# Reshaping a nanobody's interface with an anti-sigma factor antagonist

The nanobody covered a mostly helical surface of a Streptomyces anti-sigma factor antagonist, where exposed hydrophobic side chains lay among polar and charged ones. All structures and binding outcomes here came from computation, and none was measured.

Target sequence: MNPLAARGPHRVTLATRADCTVITLTGDMDLDHVGPLRTALQEACAAPTAPERVVIDLSRLDFCDSAGLNALLHARSLCEQHRRTLTLTDPGPQFYRLLRITGTDALFDLSYPGTPDGSPDAAR

Starting nanobody: EVQLVESGGGLVQPGGSLRLSCAASGRTFSIYLMAWYRQAPGKGRELVAGITRDGSTDYADSVKGRFTISRDNAKNTLYLQMNSLRPEDTAVYYCAAFDFDPGGGYTGLEFLLMYWGQGTLVTVSS

Here is the predicted structure of the unmutated complex.
């Protein structure tokens, strides 16, 4: 079997639902892997016919550096420009620490709708 | 543009201690947010500890209470004191610096640049 097929050809998937677009991130979001994320965010945040709500599912995100974080920060601005909302769901502890260290945690709407172990989002 | 060089790695027994250092050159150290990452064999990089310009710190749950990040701006050096080491702490440890303007209006530009050191190996043998 070709080992290149296992390198994660779908690190970014986009699914359009009736009231939202869901972008799911899997694996690493660094400079080498962020291109598809930027493309998906442009479609979700800026396309004229896209739904009002954009949801980024972070439950499968293993690693994110400044390239990944910058793409999400840009998406925040793009969604605001096009009157859309952006929500990040199920951020892992490592990603949340990146937000806290950089001081960007207050810039995002974070939600934990489906994870029992990380689920107590009641205070938010 | 900033160069980061880690040192202090080595072989240590479980329960032992090591102190890692990261020397920074090329730019004023005090402007950076700094962090230690690690990468265990066959795994992705993990953010272990971070420290802000004013000294506020944050830690991964797996190391909290055992590791202490600190910085000495006069010496342009970041430190990681690692106590009560365990075999699962075995990894290459990387220093990282974040150069950005969090209050700037750089919409459409990268807000955050990261610089990485080359890493230092820590092996905790049982």
């Amino acid at each position: 079997m070709n080992p290149l097929a296992a390198r994660g050809p779908h690190r970014v998937t986009l699914a359009t639902r009736a009231d939202c677009t869901v972008i799911t991130l899997t694996g690493d979001m660094d400079l080498d892997h962020v291109g598809p994320l930027r493309t998906a965010l442009q479609e979700a945040c800026a396309a004229p016919t896209a739904p009002e709500r954009v949801v980024i599912d972070l439950s499968r995100l293993d690693f994110c550096d400044s390239a990944g974080l910058n793409a999400l920060l840009h998406a925040r601005s793009l969604c605001e420009q096009h009157r859309r909302t952006l929500t990040l769901t199920d951020p892992g502890p490592q990603f949340y620490r990146l937000l806290r260290i950089t001081g960007t945690d207050a810039l995002f709407d974070l939600s934990y709708p489906g994870t029992p172990d990380g689920s107590p989002d009641a205070a938010r | 543009e900033v160069q980061l060089v880690e040192s202090g790695g080595g072989l240590v027994q479980p329960g032992g201690s090591l102190r890692l250092s990261c020397a920074a050159s090329g730019r004023t150290f005090s402007i950076y947010l700094m962090a230690w990452y690690r990468q265990a064999p066959g795994k992705g990089r993990e953010l272990v500890a971070g420290i802000t310009r004013d000294g506020s710190t944050d830690y991964a749950d797996s190391v909290k209470g055992r590791f202490t990040i600190s910085r000495d701006n006069a010496k342009n050096t970041l430190y990681l004191q690692m106590n009560s080491l365990r075999p699962e702490d075995t990894a290459v440890y990387y220093c990282a610096a974040f150069d950005f303007d969090p209050g700037g209006g750089y919409t459409g530009l990268e807000f955050l640049l990261m610089y990485w050191g080359q890493g230092t190996l820590v092996t905790v043998s049982s």

Residues are numbered sequentially along each chain, not by an antibody scheme. Each step mutated the parent sequence, meaning the best design up to that point.

## CDR2 and the target's arginines

The first step changed D to G at position 58, in CDR2, where the aspartate rested against target R97 and formed a salt bridge with R100. The mutation badly hurt predicted binding. The variant could not be placed reliably on the target, probably because glycine offered the arginines no negative charge.

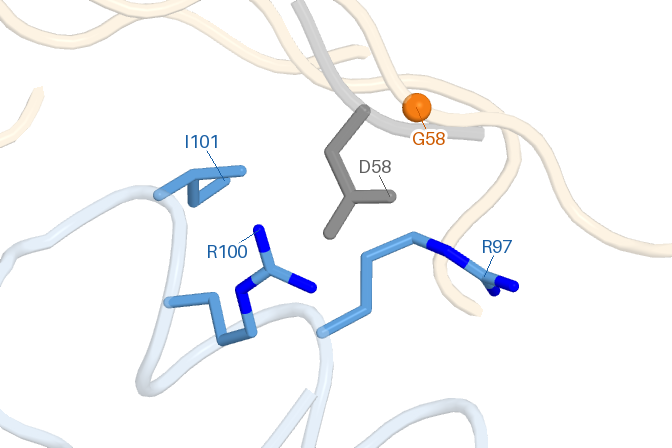
D to G at position 58, with the old side chain in gray, the new residue in orange and target R97, R100 and I101 in blue. The close-ups each come from a single predicted structure, whose polar contacts are dashed; the text follows the consensus of the predictions, so the two can differ.

Step 2 combined G to F at position 50, in CDR2, with L to P at position 113, in CDR3. The old residues grazed target I101 and S66, respectively. Following these mutations, the nanobody was predicted to bind more weakly. No dependable complex emerged. The ring may have crowded the interface, or proline may have strained the loop.

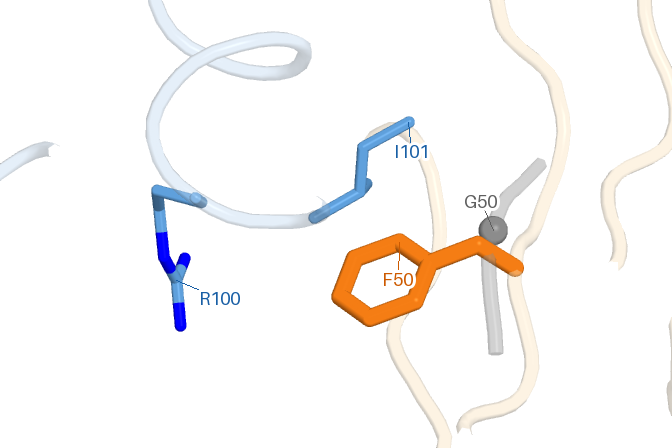
G to F at position 50, with target R100 and I101.

## CDR3 around target S66 and N70

Step 3 changed F to N at position 111 and M to N at position 114. The phenylalanine lay against target L73 and made a backbone hydrogen bond to N70, while the methionine covered D65 and S66. The computed verdict was worsened binding. With no reliable structure to inspect, one guess was that the short, polar asparagines covered too little surface.

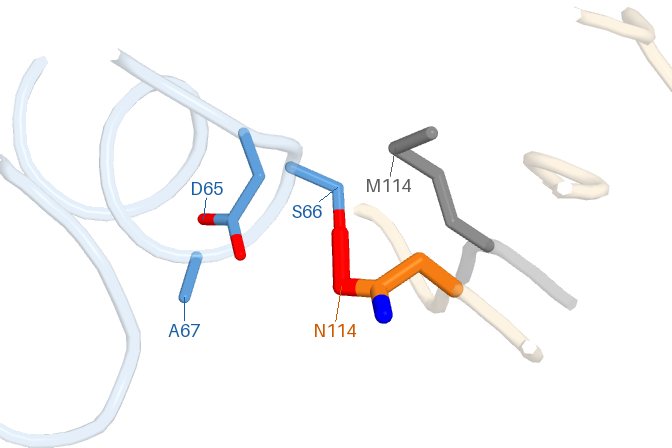
M to N at position 114, with target D65, S66 and A67.

Step 4 changed L to S at position 112, where leucine touched target S66 and T102 and made a backbone hydrogen bond to N70. Applied to the parent sequence, the mutation was roughly neutral for predicted binding and was not kept. Serine made backbone hydrogen bonds to target S66 and N70, and binder Y106 reached target L73 and L107. These gains may have offset the lost packing.

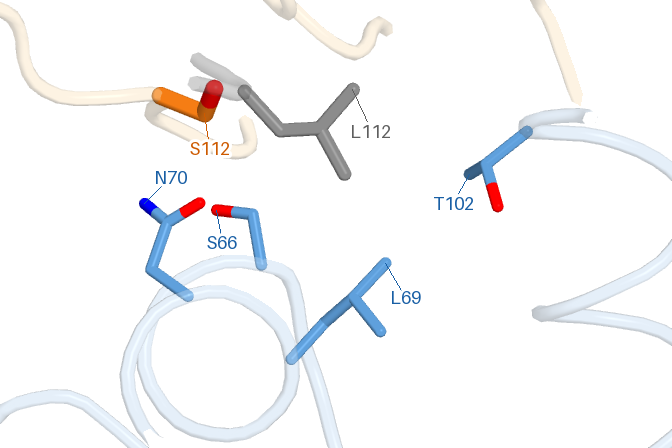
L to S at position 112, with target S66, L69, N70 and T102.

Step 5 changed F to Y at position 111 and M to Q at position 114, replacing the ring on target L73 and the methionine over D65 and S66. This variant gained predicted affinity and became the parent sequence. Q114 hydrogen-bonded to both backbone and side chain of target S66, Y111 leaned on target N70, and binder D58 added a salt bridge to target R97. Glutamine plausibly had the reach and polarity to suit the serine, although neither mutation was tested alone.

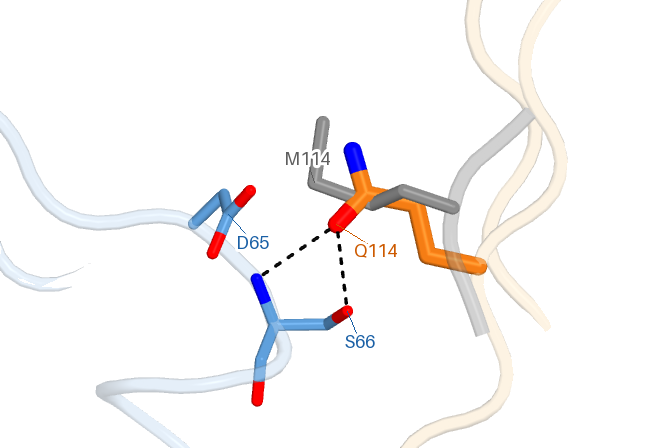
M to Q at position 114, with target D65 and S66.

## CDR2 and CDR3 on the target's helices

Step 6 paired T to V at position 52, in CDR2, with L to Q at position 112. The threonine brushed target I101, and the leucine sat among S66, L69 and T102, its backbone bonded to N70. Following these mutations, the nanobody was expected to bind far less tightly. No trustworthy arrangement was found. Burying an amide near target L69 or losing the threonine hydroxyl could have been responsible.

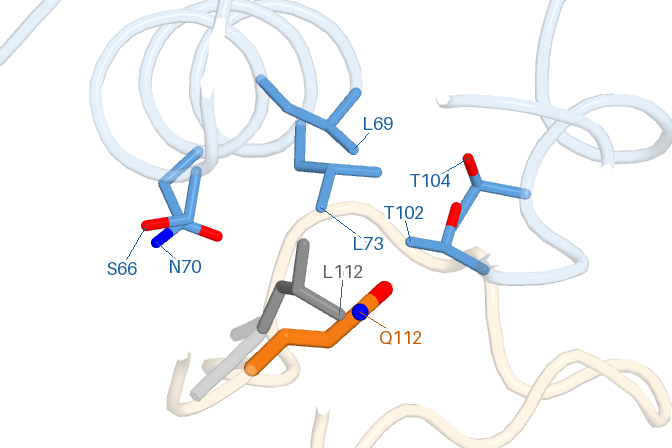
L to Q at position 112, overlaid on the earlier design's pose, with target S66, L69, N70 and T102.

Step 7 again changed L to Q at position 112, now with D to Q at position 58, where aspartate paired with target R97 and R100. Together they greatly hurt predicted binding, and the complex remained uncertain. The lost charge was a likely cause, as in step 1. At position 112, glutamine may also have been harder to accommodate than the smaller serine.

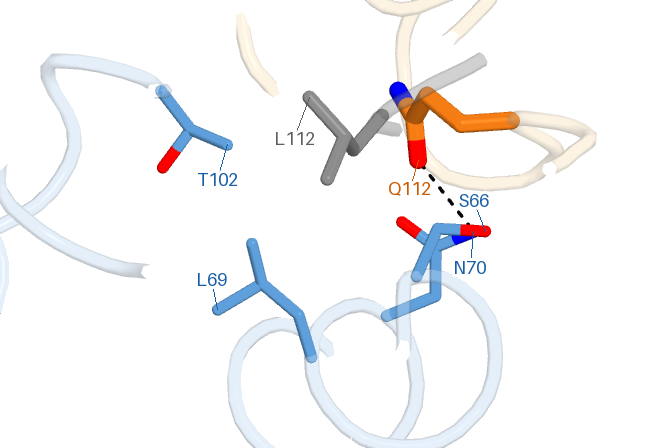
L to Q at position 112, with target S66, L69, N70 and T102.

## Target I101 and the surrounding binder loops

Step 8 changed L to A at position 33, in CDR1, where leucine touched target T102. Following this mutation, the nanobody was predicted to bind more strongly, and it became the parent sequence. Binder A33 and T52 both settled against target I101, while Y111 shifted onto target L73 and made a backbone hydrogen bond to N70. The smaller side chain probably let the loops fit more closely around I101.

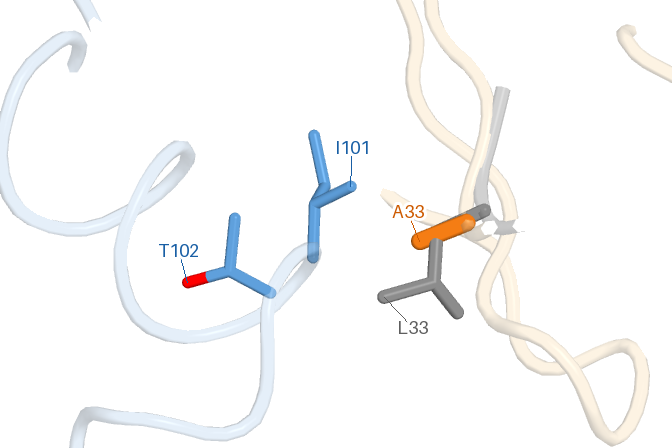
L to A at position 33, with target I101 and T102.

Step 9 combined T to I at position 52 with Q to Y at position 114. The threonine touched target I101, and the glutamine hydrogen-bonded to the backbone of S66. The verdict on predicted binding was much worse. Isoleucine still met I101, but tyrosine lay against S66 without the hydrogen bond, and binder Y111 left target L73 and H74. The bulky ring may have displaced CDR3, though isoleucine could have shared the blame.

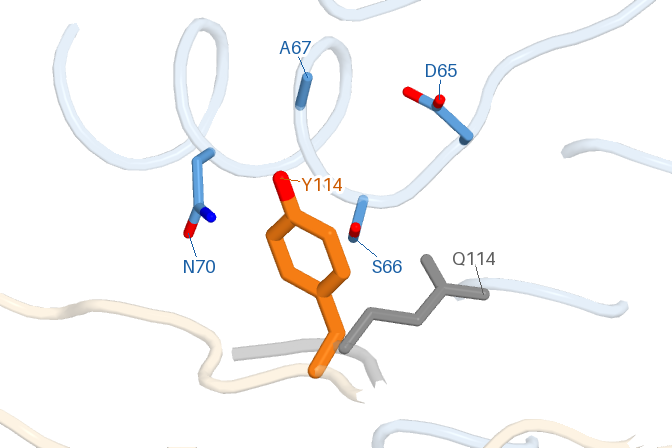
Q to Y at position 114, with target D65, S66, A67 and N70.

Step 10 changed F to I at position 98, in CDR3, where the ring spanned target L98, I101 and T102. Applied to the parent sequence, it left modelled binding about the same, so phenylalanine stayed. Isoleucine retained only the T102 contact, which suggested that the full reach of the ring was dispensable.

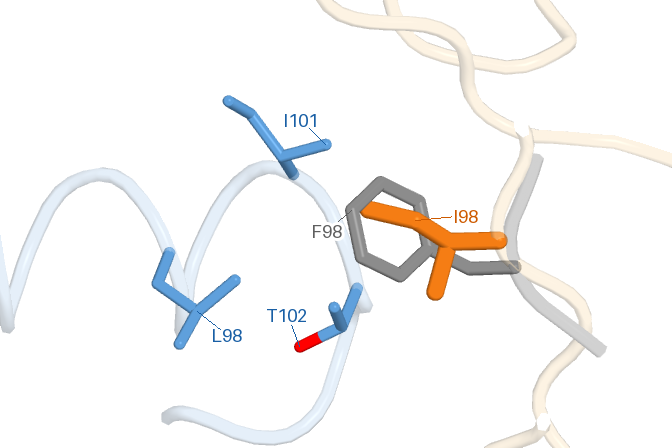
F to I at position 98, with target L98, I101 and T102.

Step 11 changed Y to M at position 111, where tyrosine touched target L73 and H74 and bonded to N70 through the backbone. The variant roughly matched its parent in predicted affinity and was set aside. Methionine preserved the N70 bond and the L73 contact, so an aromatic ring seemed unnecessary.

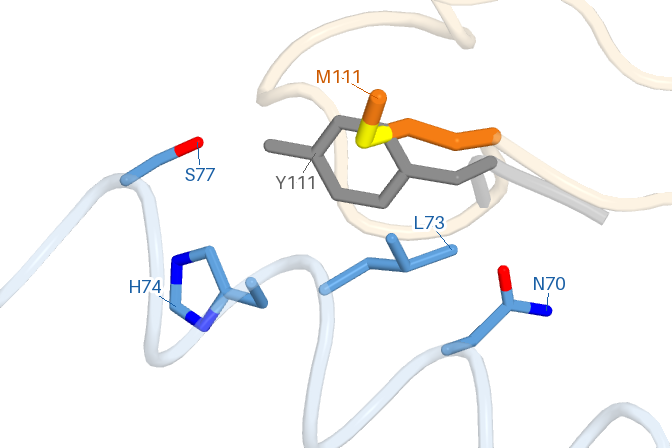
Y to M at position 111, with target N70, L73, H74 and S77.

Step 12 changed M to G at position 34, in CDR1, and T to G at position 107, in CDR3. The methionine only skimmed target I101, and the threonine had no lasting contact. Following these mutations, the nanobody was expected to bind more tightly, and both were carried forward. Neither glycine gained contacts, but binder E110 formed a salt bridge with target R76, and binder L47 made a backbone hydrogen bond to target Q94. Y111 gave up its N70 bond and L73 contact to rest against N70. The benefit was presumably indirect, perhaps through loop flexibility.

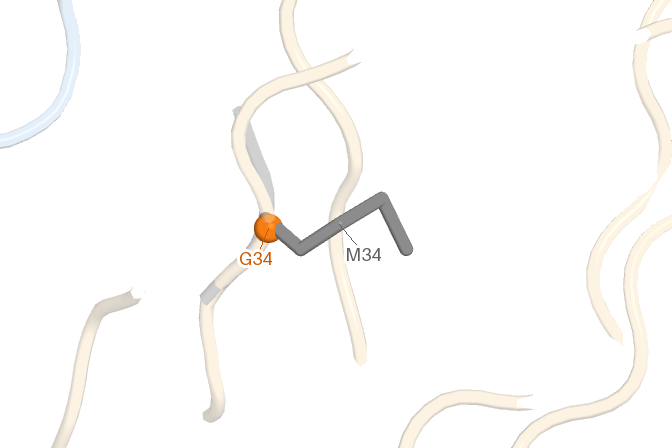
M to G at position 34, with no target residue near enough to draw.

Step 13 paired T to Q at position 52 with F to H at position 100. The threonine met target I101, and the CDR3 phenylalanine covered target L73, T104 and L107. The pair severely hurt predicted binding. The nanobody shifted, with glutamine hydrogen-bonding to the backbone of target R100 and histidine finding no stable partner. The new bond probably could not repay the lost hydrophobic packing.

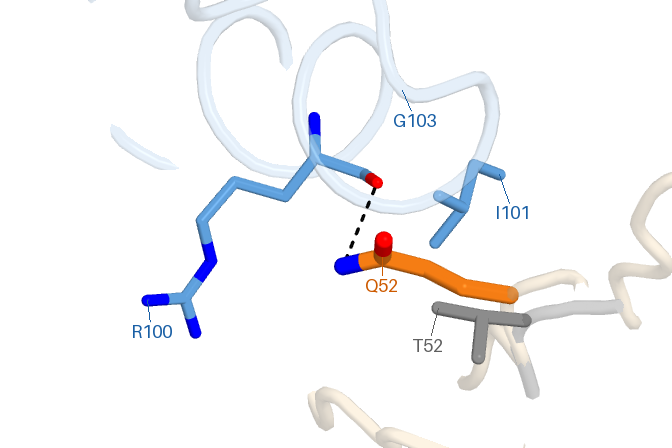
T to Q at position 52, with target R100, I101 and G103.

Step 14 changed F to L at position 98, which touched target L98, I101 and T102, and Y to T at position 111, which touched N70. Following these mutations, modelled binding was weaker. Both smaller residues made only glancing contact, and binder A33 lost its hold on target I101. Each position had tolerated a substitution, so these particular shapes, or shrinking both together, may have loosened the fit.

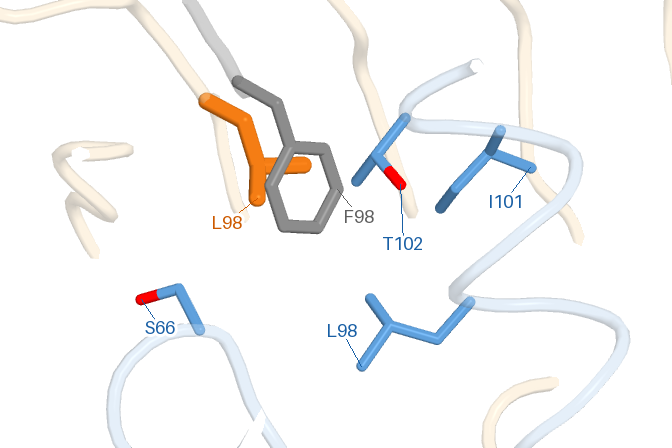
F to L at position 98, with target S66, L98, I101 and T102.

Step 15 changed A to K at position 33, where alanine sat against target I101. The computed verdict was poorer binding. Lysine touched target T102 and hydrogen-bonded to its backbone, but binder F100 lost target L107. Like the original leucine, it was probably too large for the closest fit.

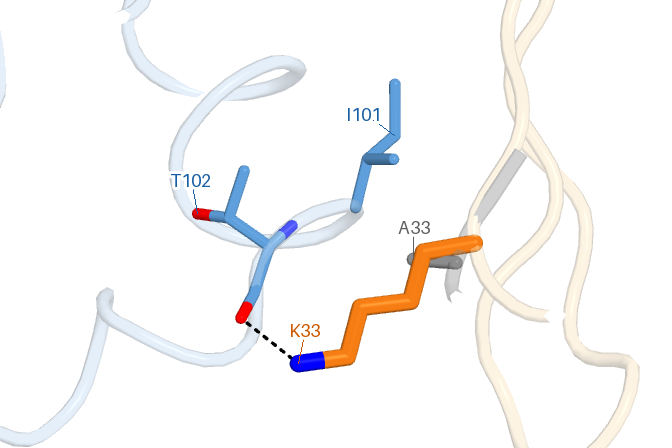
A to K at position 33, with target I101 and T102.

## The CDR3 edge along target N70 and R76

Step 16 combined T to L at position 52, beside target I101, with Y to N at position 111, against N70. Applied to the parent sequence, the pair strongly disfavored predicted binding. Leucine kept the I101 contact, asparagine scarcely reached N70, and binder F100 lost target L107. Every variant lacking T52 had fared far worse, hinting that its size and hydroxyl mattered, although each carried a second mutation.

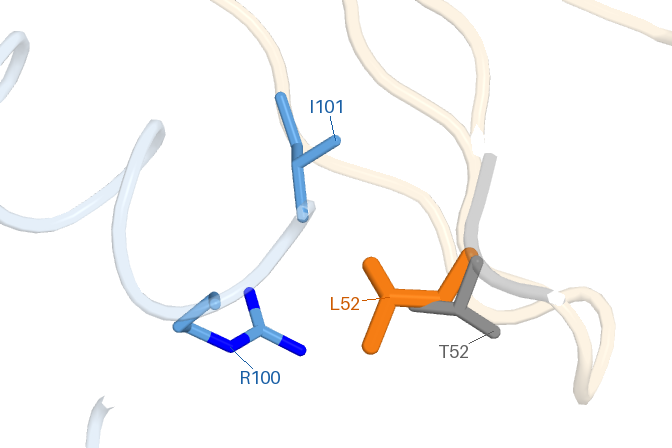
T to L at position 52, with target R100 and I101.

Step 17 changed G to K at position 108, which had no persistent target contact, and Y to F at position 111, which rested on N70. This variant lost predicted affinity. Lysine found no steady partner, phenylalanine merely brushed target N70 and L73, and binder E110 lost its salt bridge to target R76. The added positive charge may have disturbed that pairing.

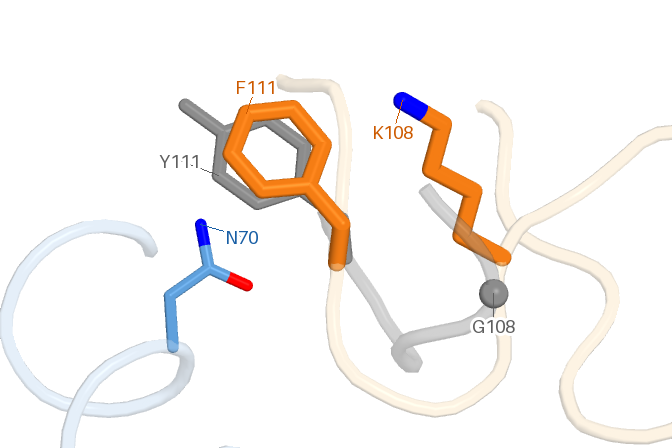
Y to F at position 111 and G to K at position 108, with target N70.

Step 18 changed F to Y at position 98, over target L98, I101 and T102, and E to Q at position 110, the partner of R76. Following these mutations, the nanobody was expected to bind less tightly. Tyrosine kept the ring's contacts, but the salt bridge vanished and binder F100 left target T104 and L107. Losing the charge was a plausible cause, though the added hydroxyl could have contributed.

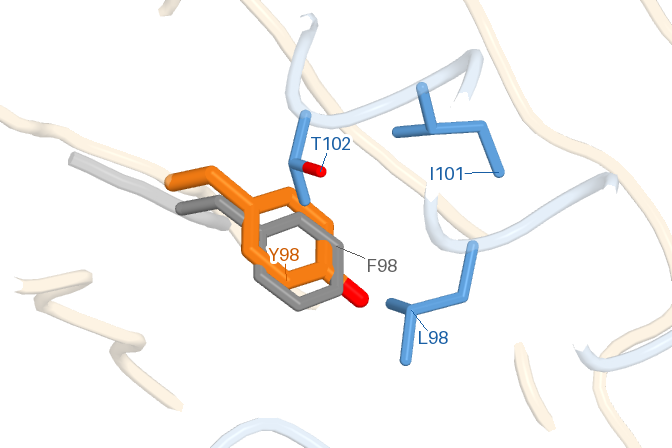
F to Y at position 98, with target L98, I101 and T102.

## The whole interface

The best design came from step 12 and ranked far above the start in predicted binding. It carried L to A at position 33, M to G at position 34, T to G at position 107, F to Y at position 111 and M to Q at position 114.

Final nanobody: EVQLVESGGGLVQPGGSLRLSCAASGRTFSIYAGAWYRQAPGKGRELVAGITRDGSTDYADSVKGRFTISRDNAKNTLYLQMNSLRPEDTAVYYCAAFDFDPGGGYGGLEYLLQYWGQGTLVTVSS

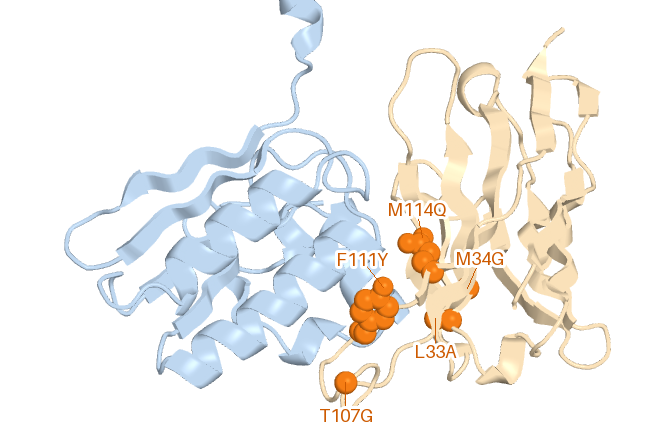
The final complex, with the target in pale blue, the binder in pale orange and side chains that differ from the start as orange spheres.

The predictions favored a hydrophobic center with polar partners around it. Binder L47 and F98 covered target L98 and I101, F100 covered target L73 and L107, and L112 met target L69. Framework Y37 and R45, never varied, lay against target F63. Around these, the preferred design placed acidic D58 opposite target R97 and R100, acidic E110 opposite R76, and hydrogen-bonding Q114 at S66.

Small residues were favored near target I101, namely alanine at 33 and probably threonine at 52, as was the glycine pair at 34 and 107. Isoleucine at 98, methionine at 111 and serine at 112 were each tolerated. The predictions argued most directly against removing the aspartate at 58 or enlarging position 33. Paired mutations also cautioned against replacing T52, F100 or E110, and against short polar residues at 111, glutamine at 112 or a bulky ring at 114.